Antibody Fv designs against a STAS domain-containing protein from Thiomicrospira

The target, a STAS domain-containing protein from Thiomicrospira: MSISSHVENKTLHLQVIGALTVDIFKEFESAYVQKQLDHIIIDLLQCKHIDSGGLGMLLQMRDRMGQDASNITIKNMSQEIQKTFEVVRFKQLFNMA

The starting Fv, numbered sequentially along each chain: VH: DVQLQESGPSLVKPSQTLSLTCSVTGDSISSGFWSWIRKFPGNRLEYMGFVYPTGVTLYNPSLKSRISITRDTSKNQYYLDLNSVTTEDTATYYCANDVNFYWGQGTLVTVSA VL: DIVLTQSPATLSVTPGNSVSLSCRASQSVDSLLHWYQQKSHESPRLLIKYATELQSGIPSRFSGSGSGTDFTLSINSVETEDFGMYFCQQTDASPETFGGGTKLEIK

Structure prediction before any mutation:
């Protein structure tokens, strides 16, 4: 499974397993689209890799959630992914935990 | 080698919209993110904002009601529109790619009646 | 906004001597602090990225140190080509901000 998710108190808890790339786009999008959510928590503990398509998917999610950094939290990033997010300015767009 | 080149008017009247184009050669704007920065008389630099290839933007809050940054990946160009300018907007405007730390040559825009 | 305070505003130095330029942030920016040189009528040139990483093509007499709120750009054995303006930039928080600059003058 590439995605594990559940909603609790209008918060989506989404875990990415393996790679965050366009290969999981439909599953990733269906986890949050057409739901009444106040927050999304993205857990990358089991995420090994992210590419430019995966970065674009996160940006699309932010756009659809109203473009507020406090609405989406990303946690448990590897050092490599954390550095990638710093380089592409994602600390300015997402709440990093 | 990557080059960024600003183009647009050097003189704009108050209350008008300042519109600039950044043309990028030697690399594609379909990756990274692309910014506008300005330098006021007196050497003060201000980061205005940036755009991702997807069209997602982040603007300096001091400009958010007046600024628009857009892109056209098919032309390998991105753009600045700054509405309702005043003489306080007189500055040298740079386009930049912050991932690779490339800057354009800069273009002086004077806002004057 | 995160304020970056650069000091001194002007620094006069005889070529061959070493100098240190300070950039102090109003809150932590971790290591997301970058140093630029800008000579008259030129675009800014990146010297140091991420507080300590020397940019490719920059002479090794330039070095950066610090993290959090206090950052230093050091120039060992200043050369006449080093005169100009020096700016720090933080990219940790929006809006990104720059310091007011230090003018390095050759005495």
């Amino acid at each position: 499974m590439s995605i594990s998710s559940h909603v609790e108190n209008k918060t989506l808890h989404l875990q990415v397993i393996g790679a965050l790339t366009v290969d999981i786009f439909k599953e990733f999008e269906s986890a949050y689209v057409q739901k009444q959510l106040d927050h999304i928590i993205i857990d990358l503990l089991q995420c090994k890799h992210i590419d430019s398509g995966g970065l674009g998917m996160l940006l699309q999610m932010r756009d659809r959630m109203g473009q507020d950094a406090s609405n989406i939290t990303i946690k448990n990033m590897s050092q490599e992914i954390q550095k990638t997010f710093e380089v592409v300015r994602f600390k300015q767009l997402f709440n990093m935990a | 080698d990557v080059q960024l080149q600003e183009s647009g008017p050097s003189l704009v009247k108050p209350s008008q919209t300042l519109s600039l184009t950044c043309s990028v050669t030697g690399d594609s704007i379909s990756s990274g993110f692309w910014s506008w920065i300005r330098k006021f008389p007196g050497n003060r630099l201000e980061y205005m904002g940036f755009v991702y290839p997807t069209g997602v933007t982040l603007y300096n809050p001091s400009l958010k009601s007046r600024i628009s940054i857009t892109r056209d990946t098919s032309k390998n160009q991105y753009y600045l529109d700054l509405n309702s300018v005043t003489t306080e907007d007189t500055a040298t405007y740079y386009c930049a790619n912050d991932v690779n730390f490339y800057w354009g040559q800069g273009t002086l825009v004077t806002v004057s009646a | 906004d995160i304020v970056l305070t650069q000091s001194p505003a002007t620094l006069s130095v005889t070529p061959g001597n070493s100098v240190s330029l300070s950039c102090r942030a109003s809150q932590s920016v971790d290591s997301l602090l970058h140093w630029y040189q800008q000579k008259s009528h030129e675009s800014p040139r990146l010297l140091i990225k991420y507080a300590t990483e020397l940019q490719s093509g920059i002479p090794s007499r330039f070095s950066g140190s610090g993290s959090g709120t206090d950052f230093t750009l050091s120039i060992n054995s200043v050369e006449t080509e080093d005169f100009g303006m020096y700016f720090c930039q933080q990219t940790d928080a929006s809006p990104e901000t720059f310091g007011g600059g230090t003018k390095l003058e050759i005495k």

Every structure here is a prediction, and every statement about binding is inferred from those structures, not measured.

1. With heavy-chain Y52→H + L58→H, predicted affinity falls sharply. Y52 lies against target L59, F90 and L93 and hydrogen-bonds to the backbone of target V88, whereas H52 reaches only L59. At heavy-chain position 58, contact moves from target Q92 to L93. A smaller, more polar ring probably covers this hydrophobic patch poorly, though either mutation could be responsible. The starting design remains the incumbent.

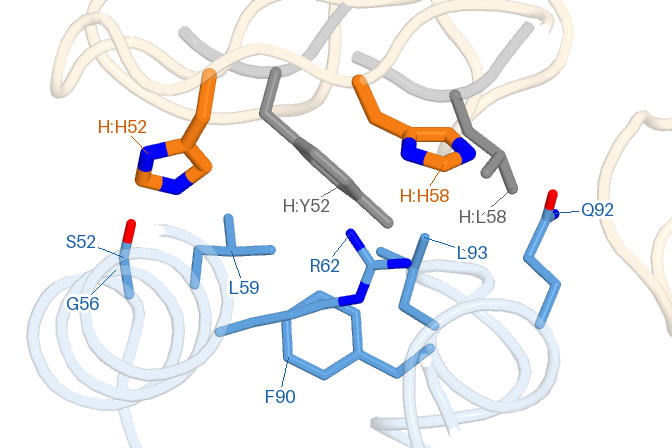
Heavy-chain Y52→H + L58→H near target L59, F90, Q92 and L93, with old side chains gray, new ones orange and target residues blue. These views use one predicted model apiece and draw its polar contacts as dashes; the discussion ignores those that don't recur across predictions.

2. Heavy-chain V56→L is predicted to bind much worse. The valine, in CDR-H2, rests on target L59, but with leucine the complex cannot be modelled with confidence. Both residues are hydrophobic, so the likelier problem is that the longer side chain does not fit. V56 stays.

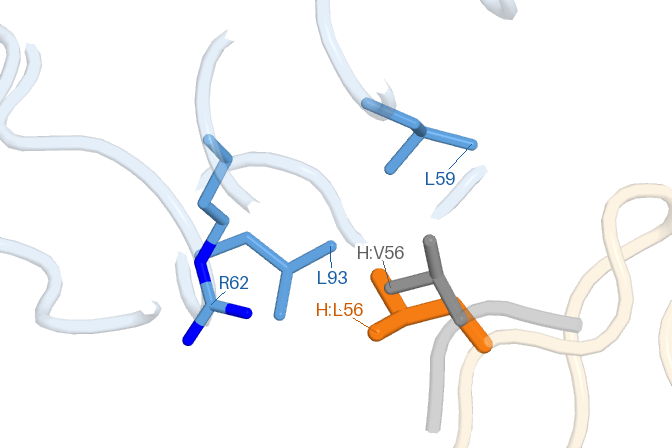
Heavy-chain V56→L beside target L59, R62 and L93.

3. Light-chain D30→E + Y50→V + E96→D lowers predicted affinity. E30 keeps the salt bridge to target K91 but comes near the like-charged target E86. V50 gives up the tyrosine's faint contact with target K83, V87 and R89. D96 retains the salt bridge to target R89 and the hydrogen bond to target Q92, yet no longer packs against R89. Preserving the charge pairs is evidently not enough, and the design is dropped.

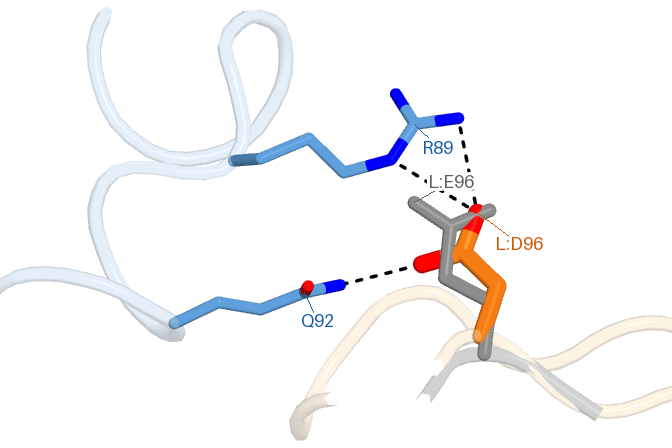
Light-chain E96→D with target R89 and Q92.

4. The pair heavy-chain Y52→R + light-chain T91→S is predicted to be very harmful. No reliable binding mode emerges, so only the former contacts offer clues. Arginine replaces an aromatic ring on the target's hydrophobic patch with a flexible, charged chain, while serine lacks the methyl group of a threonine that packs on target R89. Either could contribute, and neither is kept.

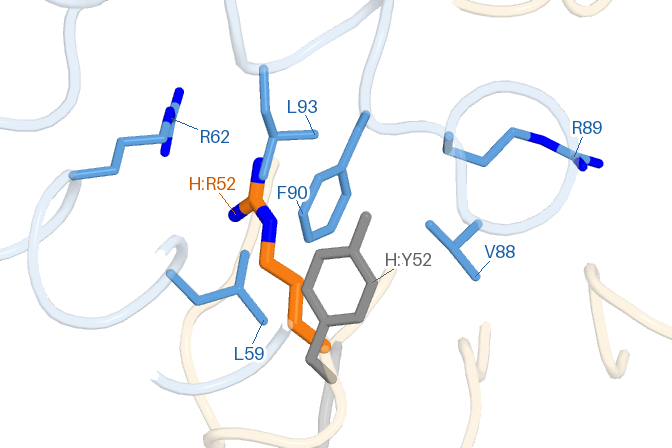
Heavy-chain Y52→R, laid onto the earlier design's pose, among target L59, R62, F90 and L93.

5. Predicted affinity rises with heavy-chain V99→L + light-chain L32→N. L99, in CDR-H3, only grazes target V87, where valine packed, and N32, in CDR-L1, lies against target E86 as leucine did. The gains appear elsewhere: light-chain Y50 and the backbone of heavy-chain D98 form hydrogen bonds to target R89, and heavy-chain L58 reaches target L93, although heavy-chain F50 loses R89. Better polar pairing around the arginine may explain the result. This design becomes the incumbent.

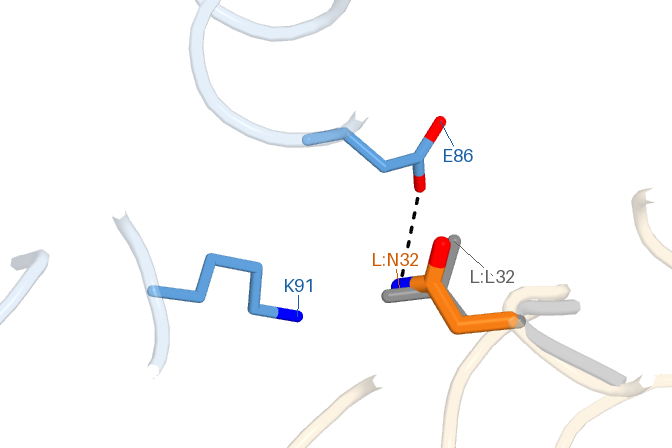
Light-chain L32→N beside target E86 and K91.

6. Light-chain N32→L, which restores the original residue, is predicted to bind far worse. Asparagine sits against target E86, and without it the placement of the antibody becomes uncertain. A polar amide may suit that acidic neighbor, but the starting design accommodates leucine at the same spot. The benefit of N32 therefore seems to depend on its surroundings, which now include heavy-chain L99. N32 is retained.

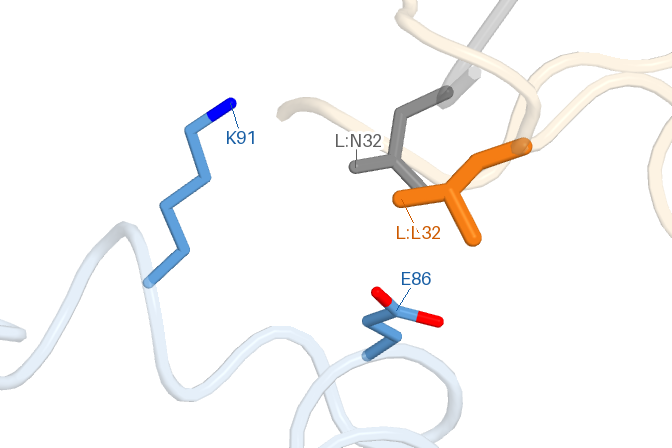
Light-chain N32→L next to target E86 and K91.

7. Heavy-chain L58→R + light-chain A93→V causes a steep fall in predicted affinity. In the incumbent, L58 packs against target Q92 and L93, and A93 just brushes Q92; the new design has no dependable pose. A charge beside the target leucine could be costly, as could extra bulk in CDR-L3, and the two effects cannot be separated. The incumbent stands.

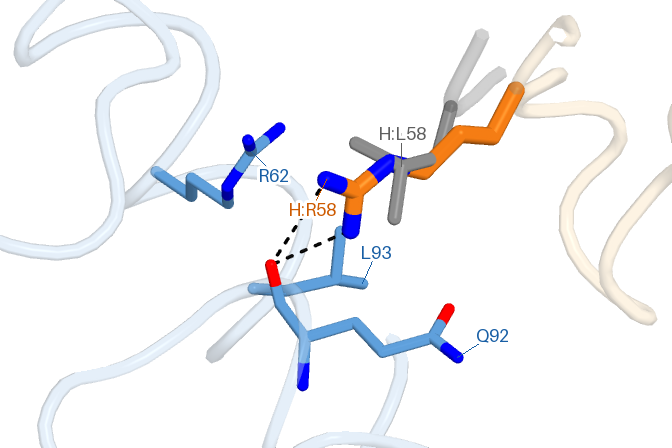
Heavy-chain L58→R near target R62, Q92 and L93.

8. Light-chain Y50→M is predicted to be strongly harmful. This CDR-L2 tyrosine now packs on target E86 and hydrogen-bonds to target R89, and its replacement leaves the complex poorly defined. Methionine offers hydrophobic bulk but neither a flat ring nor a hydroxyl, which suggests that bulk alone is insufficient. The mutation is discarded.

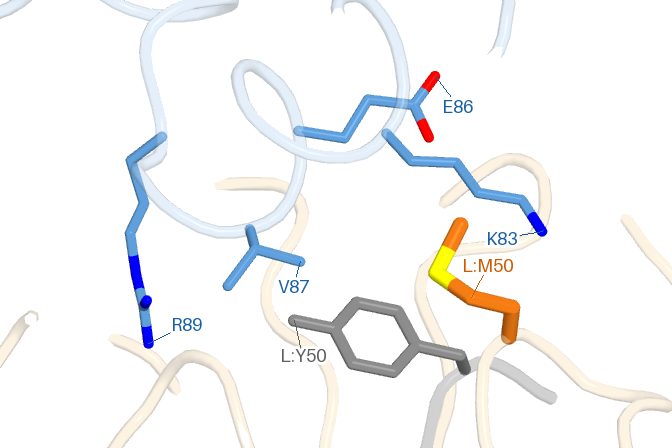
Light-chain Y50→M among target K83, E86, V87 and R89.

9. The design carrying heavy-chain Y52→F + light-chain S94→T is predicted to bind much worse. Phenylalanine preserves the packing on target L59, F90 and L93 but cannot hydrogen-bond to the backbone of target V88. T94 makes only glancing contact with target Q92, against which serine packed. The missing hydroxyl at heavy-chain position 52 is a plausible cause, though the threonine may share the blame. Both original residues stay.

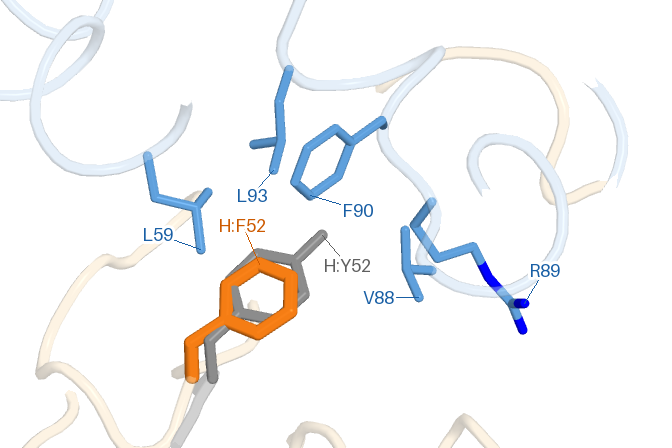
Heavy-chain Y52→F against target L59, V88, F90 and L93.

10. For light-chain Y50→N, predicted affinity drops steeply. No trustworthy model of the complex is obtained. Asparagine can form hydrogen bonds, but it is probably too short to cover target E86 and reach target R89 as tyrosine does. Polarity alone seems no better a substitute than bulk alone, and Y50 remains.

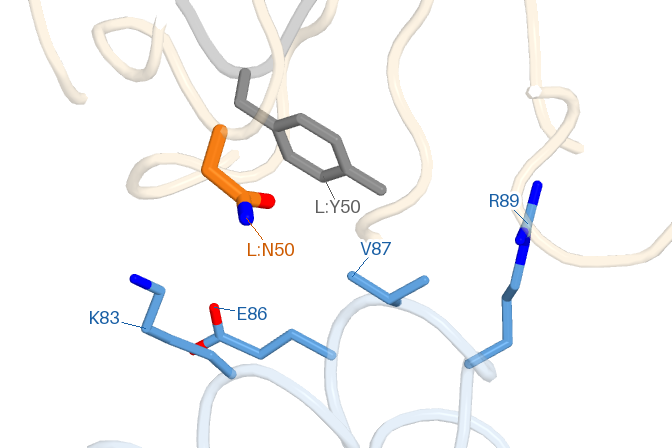
Light-chain Y50→N near target K83, E86, V87 and R89.

11. Light-chain Y50→E is predicted to bind far worse. Glutamate might seem a natural partner for target R89, but it forms no salt bridge and instead sits close to the negative charge of target E86. The tyrosine's contacts disappear, and light-chain N32 also loses its packing on E86. Repulsion probably adds to the loss of the ring and hydroxyl, so the incumbent is unchanged.

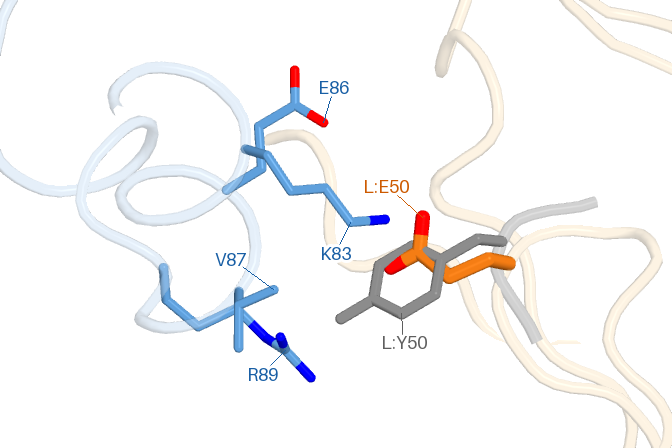
Light-chain Y50→E with target K83, E86, V87 and R89.

12. Heavy-chain T54→L + light-chain S94→H brings a large decline in predicted affinity. T54 lightly touches target L59, whereas L54 packs on target G56. H94 contacts target Q92 much as serine did, and light-chain N32 slips away from target E86. These modest changes do not explain so large an effect. Neither mutation is carried forward.

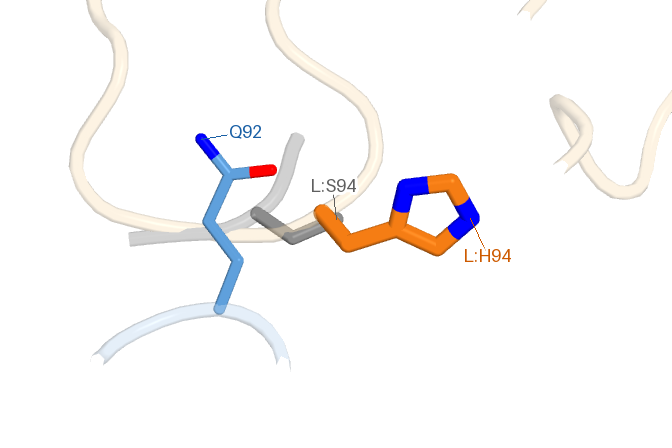
Light-chain S94→H beside target Q92.

13. Together, heavy-chain Y52→T + L58→K are predicted to be very harmful. The model settles on no convincing arrangement. Threonine keeps a hydroxyl but lacks the reach and surface of tyrosine, and lysine puts a charge where leucine met target Q92 and L93. Both plausibly weaken the cover over the target's hydrophobic patch, and both are rejected.

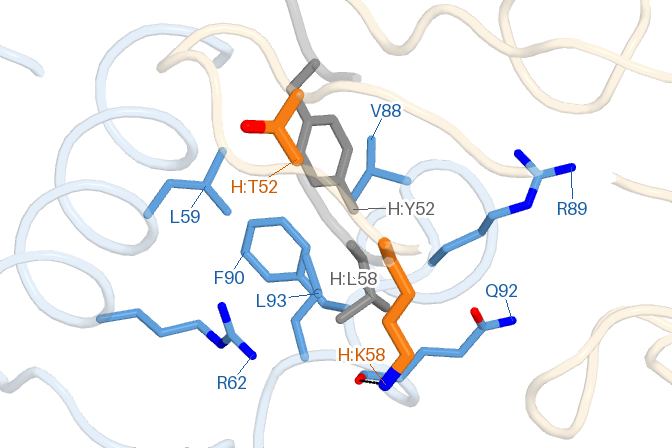
Heavy-chain Y52→T + L58→K around target L59, F90, Q92 and L93.

14. The combination heavy-chain V56→G + T57→Y + light-chain N32→L is predicted to bind better. G56 gives up the valine's packing on target L59 and lies lightly against target D63 and Q67. Threonine at position 57 had no stable contact, but Y57 packs on Q67 and hydrogen-bonds through its backbone to target R62 and Q67. Heavy-chain Y52 trades its contacts with target V88 and F90 for hydrogen bonds to R62 and D63, while light-chain L32 still meets target E86. Glycine may let CDR-H2 settle against this polar stretch of the target. All three mutations enter the new incumbent, including the leucine that fared badly in design 6.

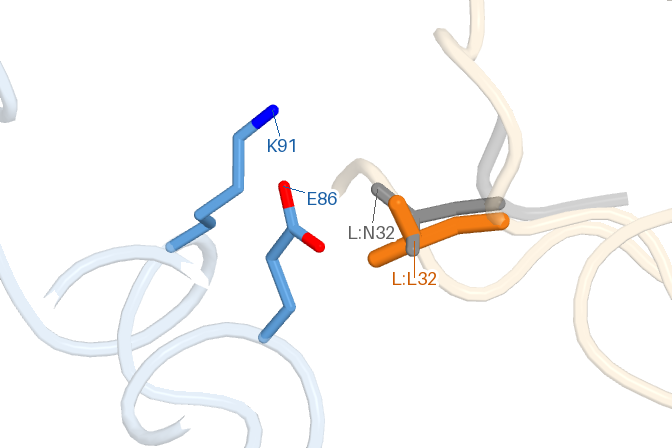
Light-chain N32→L alongside target E86 and K91.

15. Heavy-chain L99→V raises predicted affinity. Leucine here touches target V87 and V88, and valine only V87, but heavy-chain F33 gains packing on target L59 and F90. The shorter side chain may allow that aromatic ring to seat more fully, so a smaller local footprint can accompany a better overall fit. This design takes over as the incumbent.

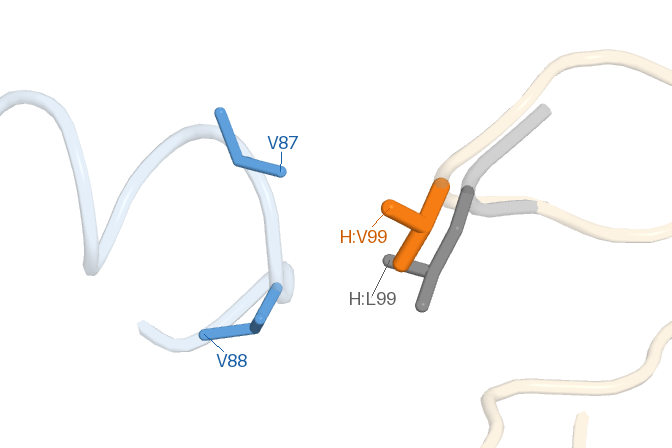
Heavy-chain L99→V against target V87 and V88.

16. Predicted affinity falls a long way with heavy-chain Y52→V. The tyrosine packs on target L59, D63 and L93 and hydrogen-bonds to target R62 and D63; with valine, no credible pose is found. Because this mutation is made alone, it shows directly how much the model depends on this position. A short aliphatic side chain presumably replaces neither the ring nor the hydroxyl, and Y52 is kept.

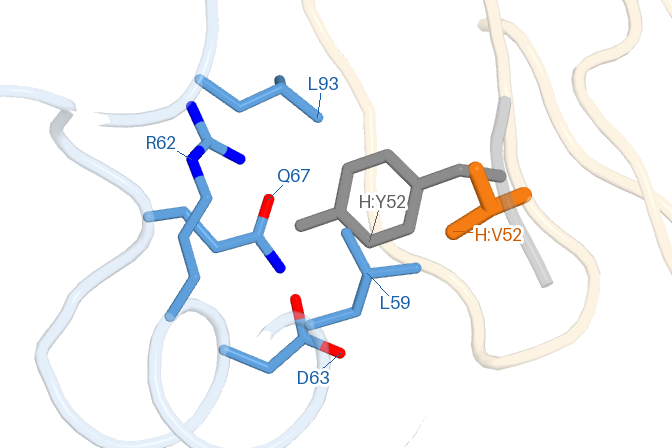
Heavy-chain Y52→V, laid onto the earlier design's pose, near target L59, R62, D63 and L93.

17. Heavy-chain G56→S is predicted to bind much worse. Serine packs on target L59 and hydrogen-bonds to target D63, more than glycine does locally. However, heavy-chain Y52 loses its hydrogen bond to target R62 and returns to target V88 and F90, and heavy-chain F33 leaves L59 and F90 for target R89. Even a small side chain appears to push the loop back toward the arrangement seen with valine. Glycine stays.

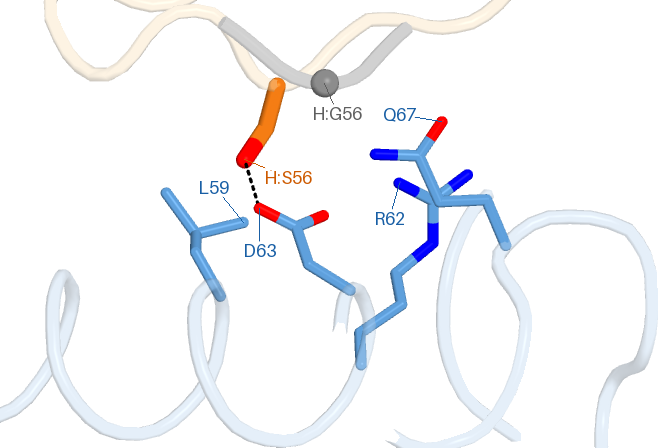
Heavy-chain G56→S among target L59, R62, D63 and Q67.

The best design overall is design 15: VH: DVQLQESGPSLVKPSQTLSLTCSVTGDSISSGFWSWIRKFPGNRLEYMGFVYPTGGYLYNPSLKSRISITRDTSKNQYYLDLNSVTTEDTATYYCANDVNFYWGQGTLVTVSA VL: DIVLTQSPATLSVTPGNSVSLSCRASQSVDSLLHWYQQKSHESPRLLIKYATELQSGIPSRFSGSGSGTDFTLSINSVETEDFGMYFCQQTDASPETFGGGTKLEIK

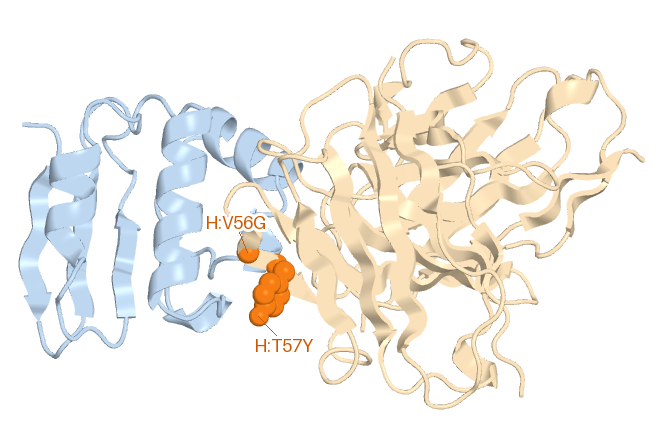
The whole final complex, with the target pale blue, the binder pale orange and side chains that differ from the start as orange spheres.

This design has a confidently modelled interface and is predicted to bind far better than the starting Fv. The mutations of design 5 have both been reversed, so the only net changes are heavy-chain V56→G + T57→Y. Design 17 supports a role for the glycine, whereas the tyrosine is never tested alone.

Against this target, the predictions favor aromatic and aliphatic cover over target L59, V87, V88, F90 and L93, supplied by heavy-chain F33, F50, Y52, L58 and V99. Heavy-chain position 52 is best served by tyrosine, whose ring packs while its polar tip can hydrogen-bond. Glycine at heavy-chain position 56 accompanies a fit in which Y52, T54 and the backbone of Y57 engage target R62 and D63. On the light chain, the favored pattern pairs acidic E96 with target R89 and acidic D30 and D92 with target K91, while T91, S94 and E96 meet target Q92.

The predictions argue against any side chain at heavy-chain position 56 in this arrangement, and against replacing heavy-chain Y52. Light-chain Y50 is also best left alone, and especially not made acidic beside target E86, although its substitutions were tested only in earlier designs and it is not a main contact in the final model. Positive charge at heavy-chain position 58 looks unfavorable, but only in combination with other mutations. Light-chain position 32 and heavy-chain position 99 are best judged with their surroundings, and with the reshaped CDR-H2 the best predicted design carries leucine and valine there, respectively.